# Nanobody mutants against ThiS

The target is the bacterial thiamine biosynthesis protein ThiS, a small sulfur carrier. The site combines strand residues, several of them hydrophobic, with nearby loops and a glycine-rich stretch near the C terminus.

Target sequence: MNIKINGDPKEIKDGLTVTELLKIENVEMPDMVSVQLNDEFIDRANFSTTVLKENDKIDFLYFMGGGTFGL

Starting nanobody (VHH): QVQLVESGGGLVQAGGSLRLSCAASGLDWRKDLAAWFRRAPGKEREFVAAILLALGTANYADSVKGRFTISRDHAKNTVSLQMNSLRPEDTAVYYCAALRVTSRVLTDAPEGYSYWGQGTRVTVSA

Modelled complex:
Amino acid sequence: MNIKINGDPKEIKDGLTVTELLKIENVEMPDMVSVQLNDEFIDRANFSTTVLKENDKIDFLYFMGGGTFGL
Amino acid sequence: QVQLVESGGGLVQAGGSLRLSCAASGLDWRKDLAAWFRRAPGKEREFVAAILLALGTANYADSVKGRFTISRDHAKNTVSLQMNSLRPEDTAVYYCAALRVTSRVLTDAPEGYSYWGQGTRVTVSA
């Protein structure tokens, strides 16, 4: 299935949770990341129960303080 | 339209506590980041704390970590800053600020914030 990760189109396996996607995509600092799914922030407690769907948009965001990310 | 109005500033002795409030209208609580900045006389604005309004997740400047707590109350449209163990170097005008999150960085730079209050003065005496 096809989703957007940080604005970039990506083909992923069906039925992945946000937790699983963080691992597969090797997302940096997974314990500190904030996640937007379809422009809504999702609670970390829900990462393991939130399943990605066709054409979902997911973004990984970080508080500035330990590095530089795009502005 | 977004309006931010701070209150709760005043004079307090070192070691004391003070609670600042920001009356915030026009923010989108699902998408907006709110923050407190401060400016000591003759200095640039300094980041204090930020909060994701949707989640309550917060970030703090190292200088205030463990002493200050940022919080939000959606029902009252307020963002608050509880300041404990105050020091003379905390003396500043404190500003409430906000931005719509549109990038992958939840910035601590004042240039990234679109909305600002007028500020509330905090003086910490020795």

Residues are numbered sequentially along each chain, not by an antibody scheme. On the target, the site takes in the strand from D59 to M64, the glycines G65 to G67, N6 and G7, V33 and S34, and the segment from F41 to R44. The starting binder places CDR2 against target F41 and F63, while CDR3 pairs with the backbone of target Y62 and M64.

All structures and outcomes here are computed predictions, untested by experiment. Each mutant is made from, and compared with, the best design so far, called the working design.

## A50→S

A50→S, in CDR2, is predicted to be deleterious. The alanine only grazes target F63, yet with serine the model finds no reliable binding pose. A hydroxyl may be unwelcome beside the aromatic ring, though so faint a contact explains little. A50 stays.

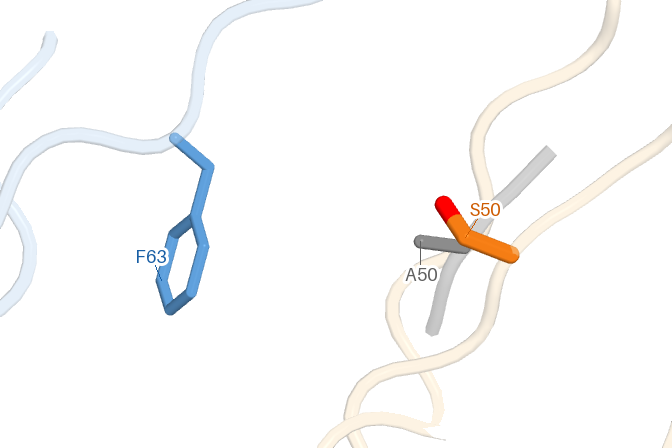
Binder A50→S beside target F63, with the old side chain in gray, the new one in orange and the target in blue. These views use one predicted model apiece and draw its polar contacts as dashes; the text follows the consensus of the predictions, so the two can differ.

## N59→R

The CDR2 mutant N59→R scores below the working design. Asparagine rests against target F63 and hydrogen-bonds to the backbone of target M64, whereas the arginine mutant cannot be placed with confidence. A long, charged side chain may fit poorly against this nonpolar surface, and N59 is retained.

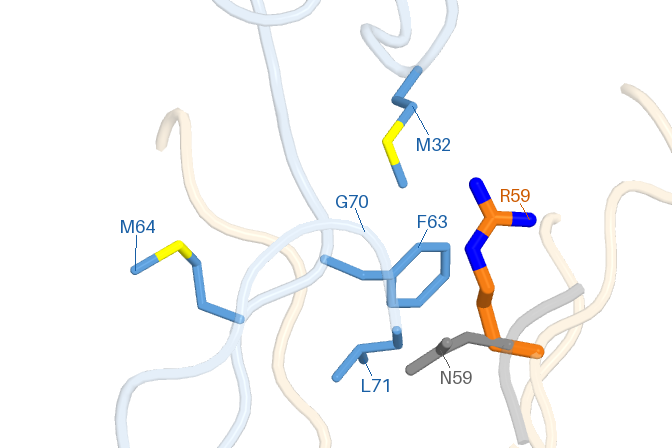
Binder N59→R with target M32, F63, M64, G70 and L71.

## D108→T

D108→T, in CDR3, is expected to enhance affinity and enters the working design. Aspartate simply lies against target M64. Threonine pairs backbone to backbone with that residue and also hydrogen-bonds to the main chain of target M64 and G66.

A small, neutral hydroxyl side chain plausibly suits this exposed backbone better than a carboxylate. The gain comes despite losses elsewhere: binder R30 gives up its salt bridge to target E40, binder L52 its contact with target F63, and binder N59 its hydrogen bond to target M64.

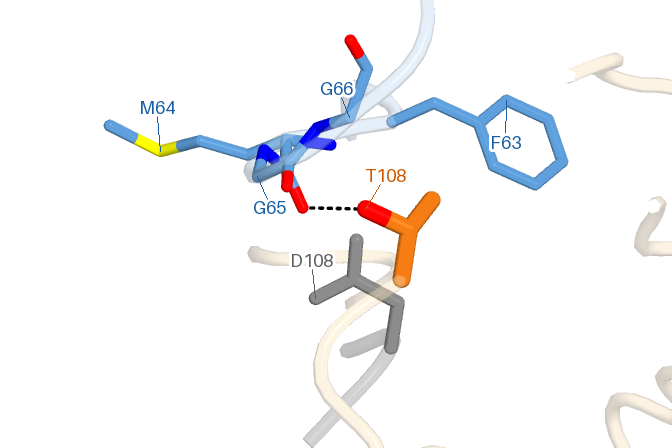
Binder D108→T with target F63, M64, G65 and G66.

## V101→Y

With V101→Y in CDR3, the modelled interface deteriorates sharply. Valine sits just within reach of target F41 and L61, and tyrosine leaves no dependable pose. The light contact might suggest room to fill, but the space is probably too small for an aromatic ring. V101 stays.

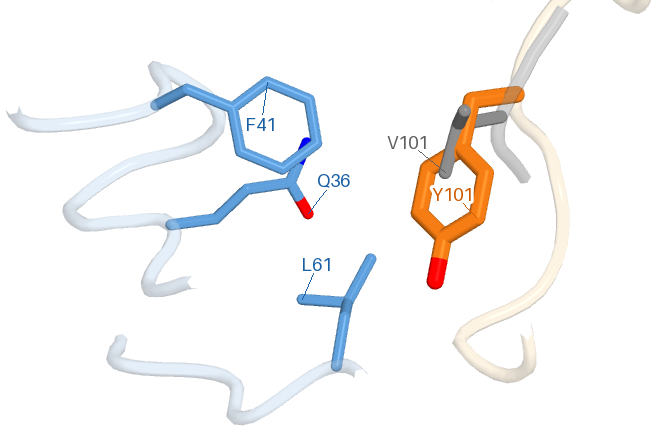
Binder V101→Y, laid onto the earlier design's pose, with target Q36, F41 and L61.

## L55→V

The CDR2 mutation L55→V is predicted to be strongly beneficial and is carried forward. Leucine contacts target F41, I42 and D43; valine keeps F41 and D43, while binder T108 loses its hydrogen bond to target G66. These contacts do not explain the gain. One possibility is that a shorter, less flexible side chain lets CDR2 settle more easily against the target loop.

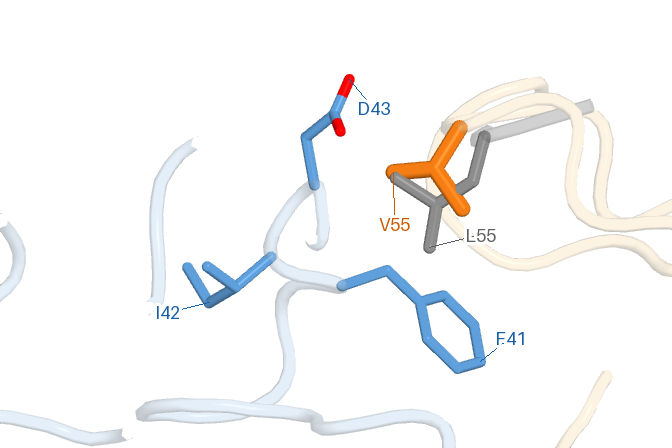
Binder L55→V with target F41, I42 and D43.

## R104→N

R104→N, in CDR3, is expected to reduce affinity. Arginine lies against target N6, hydrogen-bonds to its side chain and backbone, forms a salt bridge with target D59 and pairs with the backbone of target Y62. Asparagine only skims this region, probably because it lacks both reach and charge. Binder T108 also loses a hydrogen bond to target G65, and R104 is kept.

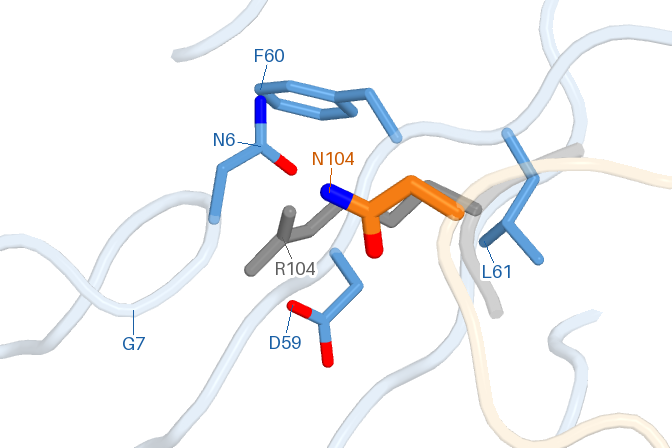
Binder R104→N with target N6, G7, D59, F60 and L61.

## R104→G

R104→G scores far below the working design and is set aside. The arginine's bonds to target N6, D59 and Y62 disappear, leaving marginal contact with target F60 and L61. Losing even the backbone pairing suggests that glycine loosens CDR3. Elsewhere, binder A54 leaves target F41, and neither a restored salt bridge from binder R30 to target E40 nor contact between binder V55 and target I42 compensates.

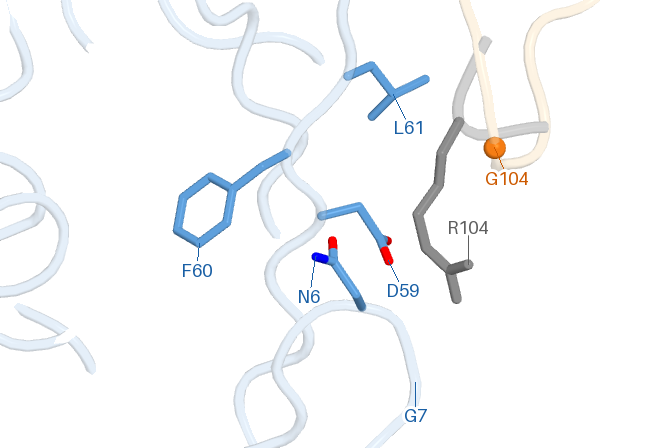
Binder R104→G with target N6, G7, D59, F60 and L61.

## N59→Y

By the model, the N59→Y mutant is much less likely to bind. Asparagine here contacts only target F63. Tyrosine keeps that contact, extends to target G67, T68 and F69, and hydrogen-bonds to the backbone of target G65 and G67. Binder A58 and Y60 also gain backbone pairing with target G70 and T68, respectively.

Meanwhile, binder A54 loses target F41 and binder T108 loses its bond to target G65. Pinning down a probably flexible tail while disturbing the central site may cost more than the added contacts return. N59 stays.

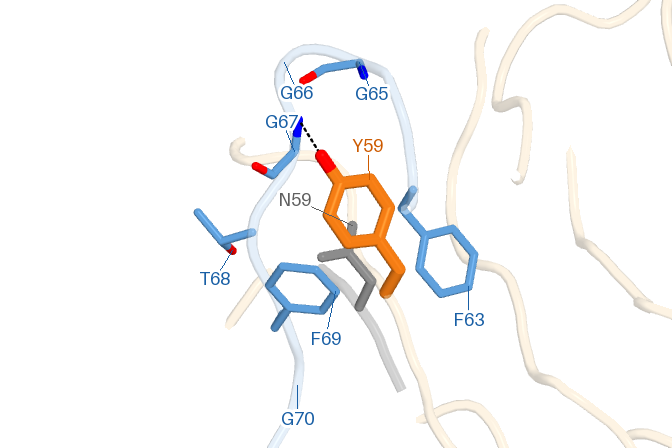
Binder N59→Y with target F63 and the stretch from G65 to G70.

## L52→Q

L52→Q, in CDR2, is predicted to be strongly deleterious. Leucine sits against target F41, and with glutamine the model no longer settles on a complex. The side chains are similar in size, so the likely problem is a polar amide where the ring favors hydrocarbon. The working design keeps L52.

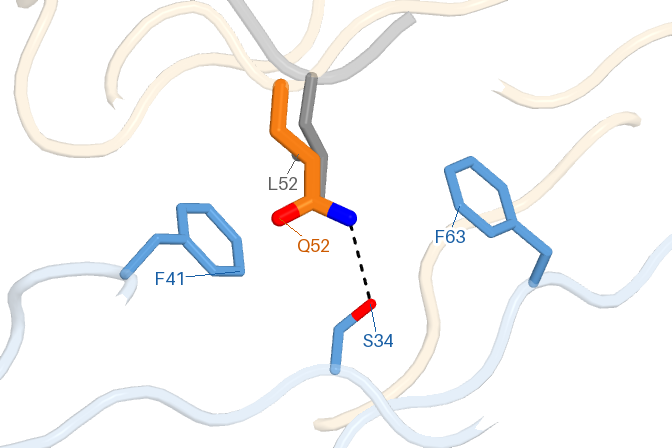
Binder L52→Q with target S34, F41 and F63.

## T57→D

With T57→D in CDR2, the modelled interface improves, and the mutation is adopted. Threonine makes only glancing contact with target S34 and F63, whereas aspartate hydrogen-bonds to S34. A carboxylate is a good acceptor for a serine hydroxyl, which plausibly accounts for the gain. Binder T108 also comes to rest against target M64.

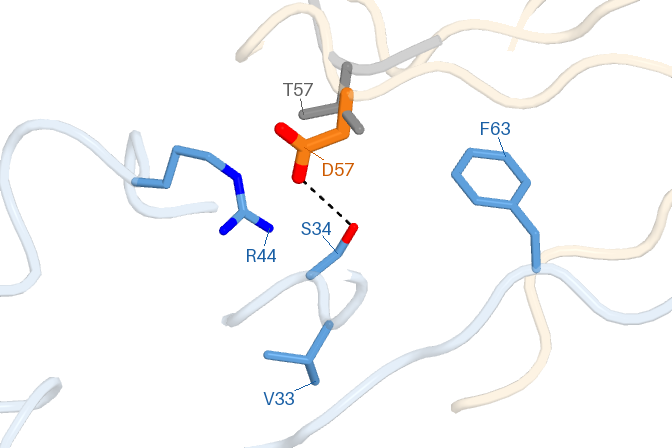
Binder T57→D with target V33, S34, R44 and F63.

## V55→R

V55→R is expected to reduce affinity greatly. Valine now nestles against target F41, I42 and D43, while arginine yields no trustworthy pose, even with D43 as a possible charge partner. Together with the leucine result, this suggests that the position favors a compact nonpolar side chain. V55 remains.

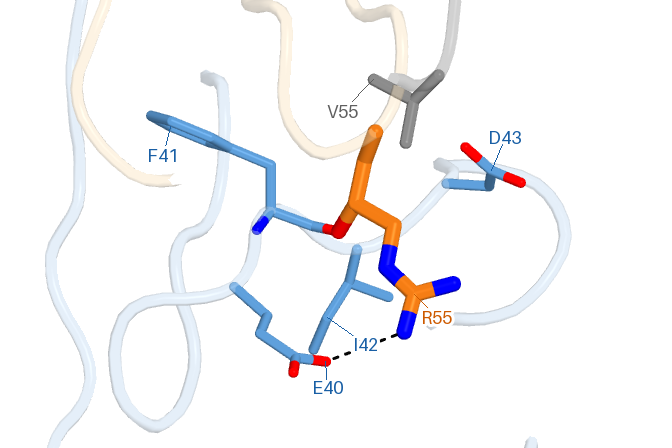
Binder V55→R with target E40, F41, I42 and D43.

## L52→F

The L52→F mutant scores far below the working design and is dropped. Leucine's contact with target F41 gives way to a complex the model cannot place reliably. Since glutamine also fares badly, the position seems to need both nonpolar character and the right shape, and a rigid ring may be too bulky.

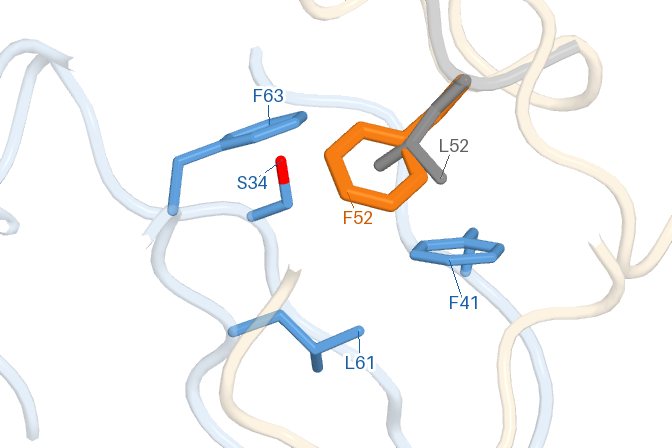
Binder L52→F with target S34, F41, L61 and F63.

## L106→N

L106→N, in CDR3, makes binding much less likely, by the model. Leucine lies across target L61, Y62 and F63, and its backbone pairs with target Y62 and M64. No convincing pose survives with asparagine. The hydrophobic side chain probably anchors the strand pairing in a way that a polar amide cannot, and L106 is kept.

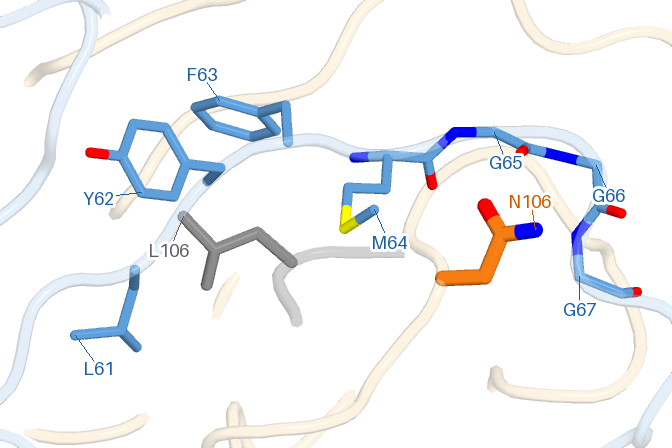
Binder L106→N, laid onto the earlier design's pose, with target L61 through G67.

## A50→T

With A50→T, the modelled interface deteriorates. Alanine by now sits against target F63, and threonine does too. Around that ring, binder D57 gains contact while binder L33, in CDR1, loses it. Threonine may disturb the local packing, and the serine result likewise suggests that a hydroxyl is unhelpful here. A50 stays.

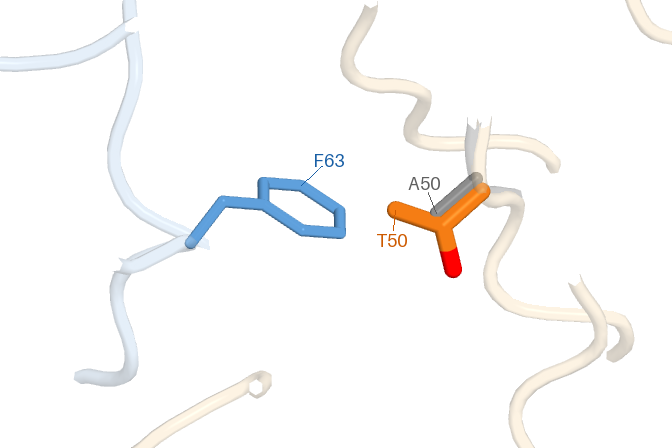
Binder A50→T beside target F63.

## R104→K

R104→K is predicted to be deleterious and is not carried forward. Lysine preserves the contact and salt bridge with target D59, but loses arginine's packing against target N6 and L61 and its backbone bond to target Y62. Positive charge alone appears insufficient; the broad guanidinium group may help seat this part of CDR3.

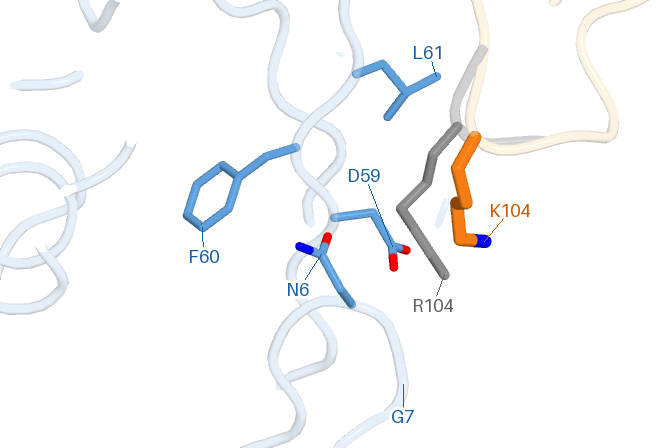
Binder R104→K with target N6, G7, D59, F60 and L61.

## R104→N, revisited

R104→N, now made in a binder carrying D57, again scores below the working design. This time asparagine hydrogen-bonds to target N6. That apparently cannot replace arginine's salt bridge to target D59, packing against target N6 and L61, and backbone pairing with target Y62. R104 remains.

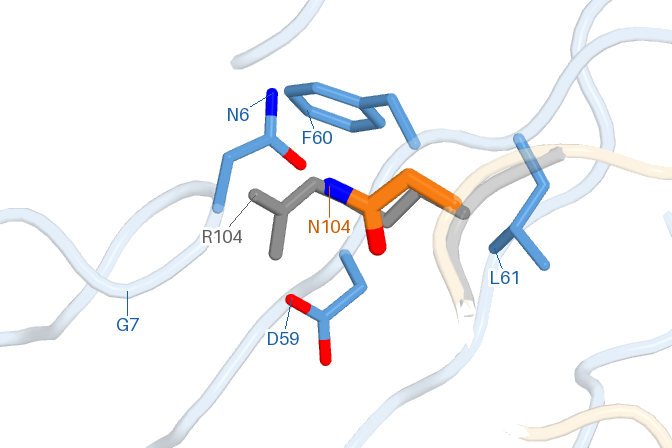
Binder R104→N with target N6, G7, D59, F60 and L61.

## V105→I

V105→I, in CDR3, is predicted to be neutral. Both side chains lean on target M64, and the extra carbon finds no new partner. Either branched hydrophobic residue seems adequate, and the working design keeps valine.

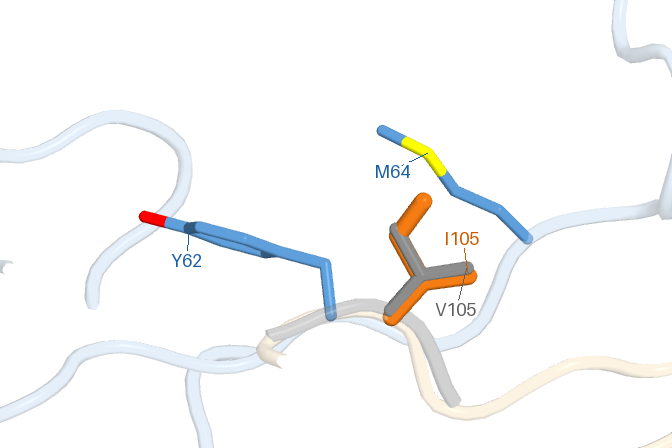
Binder V105→I with target Y62 and M64.

## The resulting design

The best design of the series carries L55→V, T57→D and D108→T. It scores far above the starting nanobody, and its interface is predicted with confidence.

Final sequence: QVQLVESGGGLVQAGGSLRLSCAASGLDWRKDLAAWFRRAPGKEREFVAAILLAVGDANYADSVKGRFTISRDHAKNTVSLQMNSLRPEDTAVYYCAALRVTSRVLTTAPEGYSYWGQGTRVTVSA

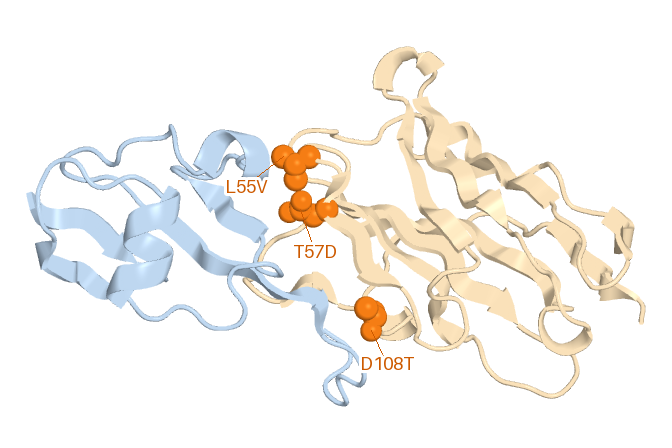
The final complex, with the target in pale blue, the binder in pale orange and the side chains that differ from the start as orange spheres.

## What ThiS wants from a binder

The predictions favor a CDR3 that pairs with the backbone of target Y62 and M64. Along it, they prefer a hydrophobic leucine at binder 106 and an arginine at binder 104, which spans target N6, D59 and L61. Threonine at binder 108 extends the hydrogen bonding toward the target's glycines, and binder 105 accepts valine or isoleucine.

Around target F41 and F63, the model favors closely fitted nonpolar side chains on the binder: alanine at 50, leucine at 52, and valine at 55 and 101. It also prefers aspartate at binder 57, as an acceptor for target S34, and the modest size of asparagine at binder 59.

On the binder, the predictions argue against extra bulk at 52, 55, 59 and 101, polar replacements at 50, 52 and 106, and shorter side chains at 104. They also give no reason to pursue contacts with the far end of the target's tail at the expense of the central site.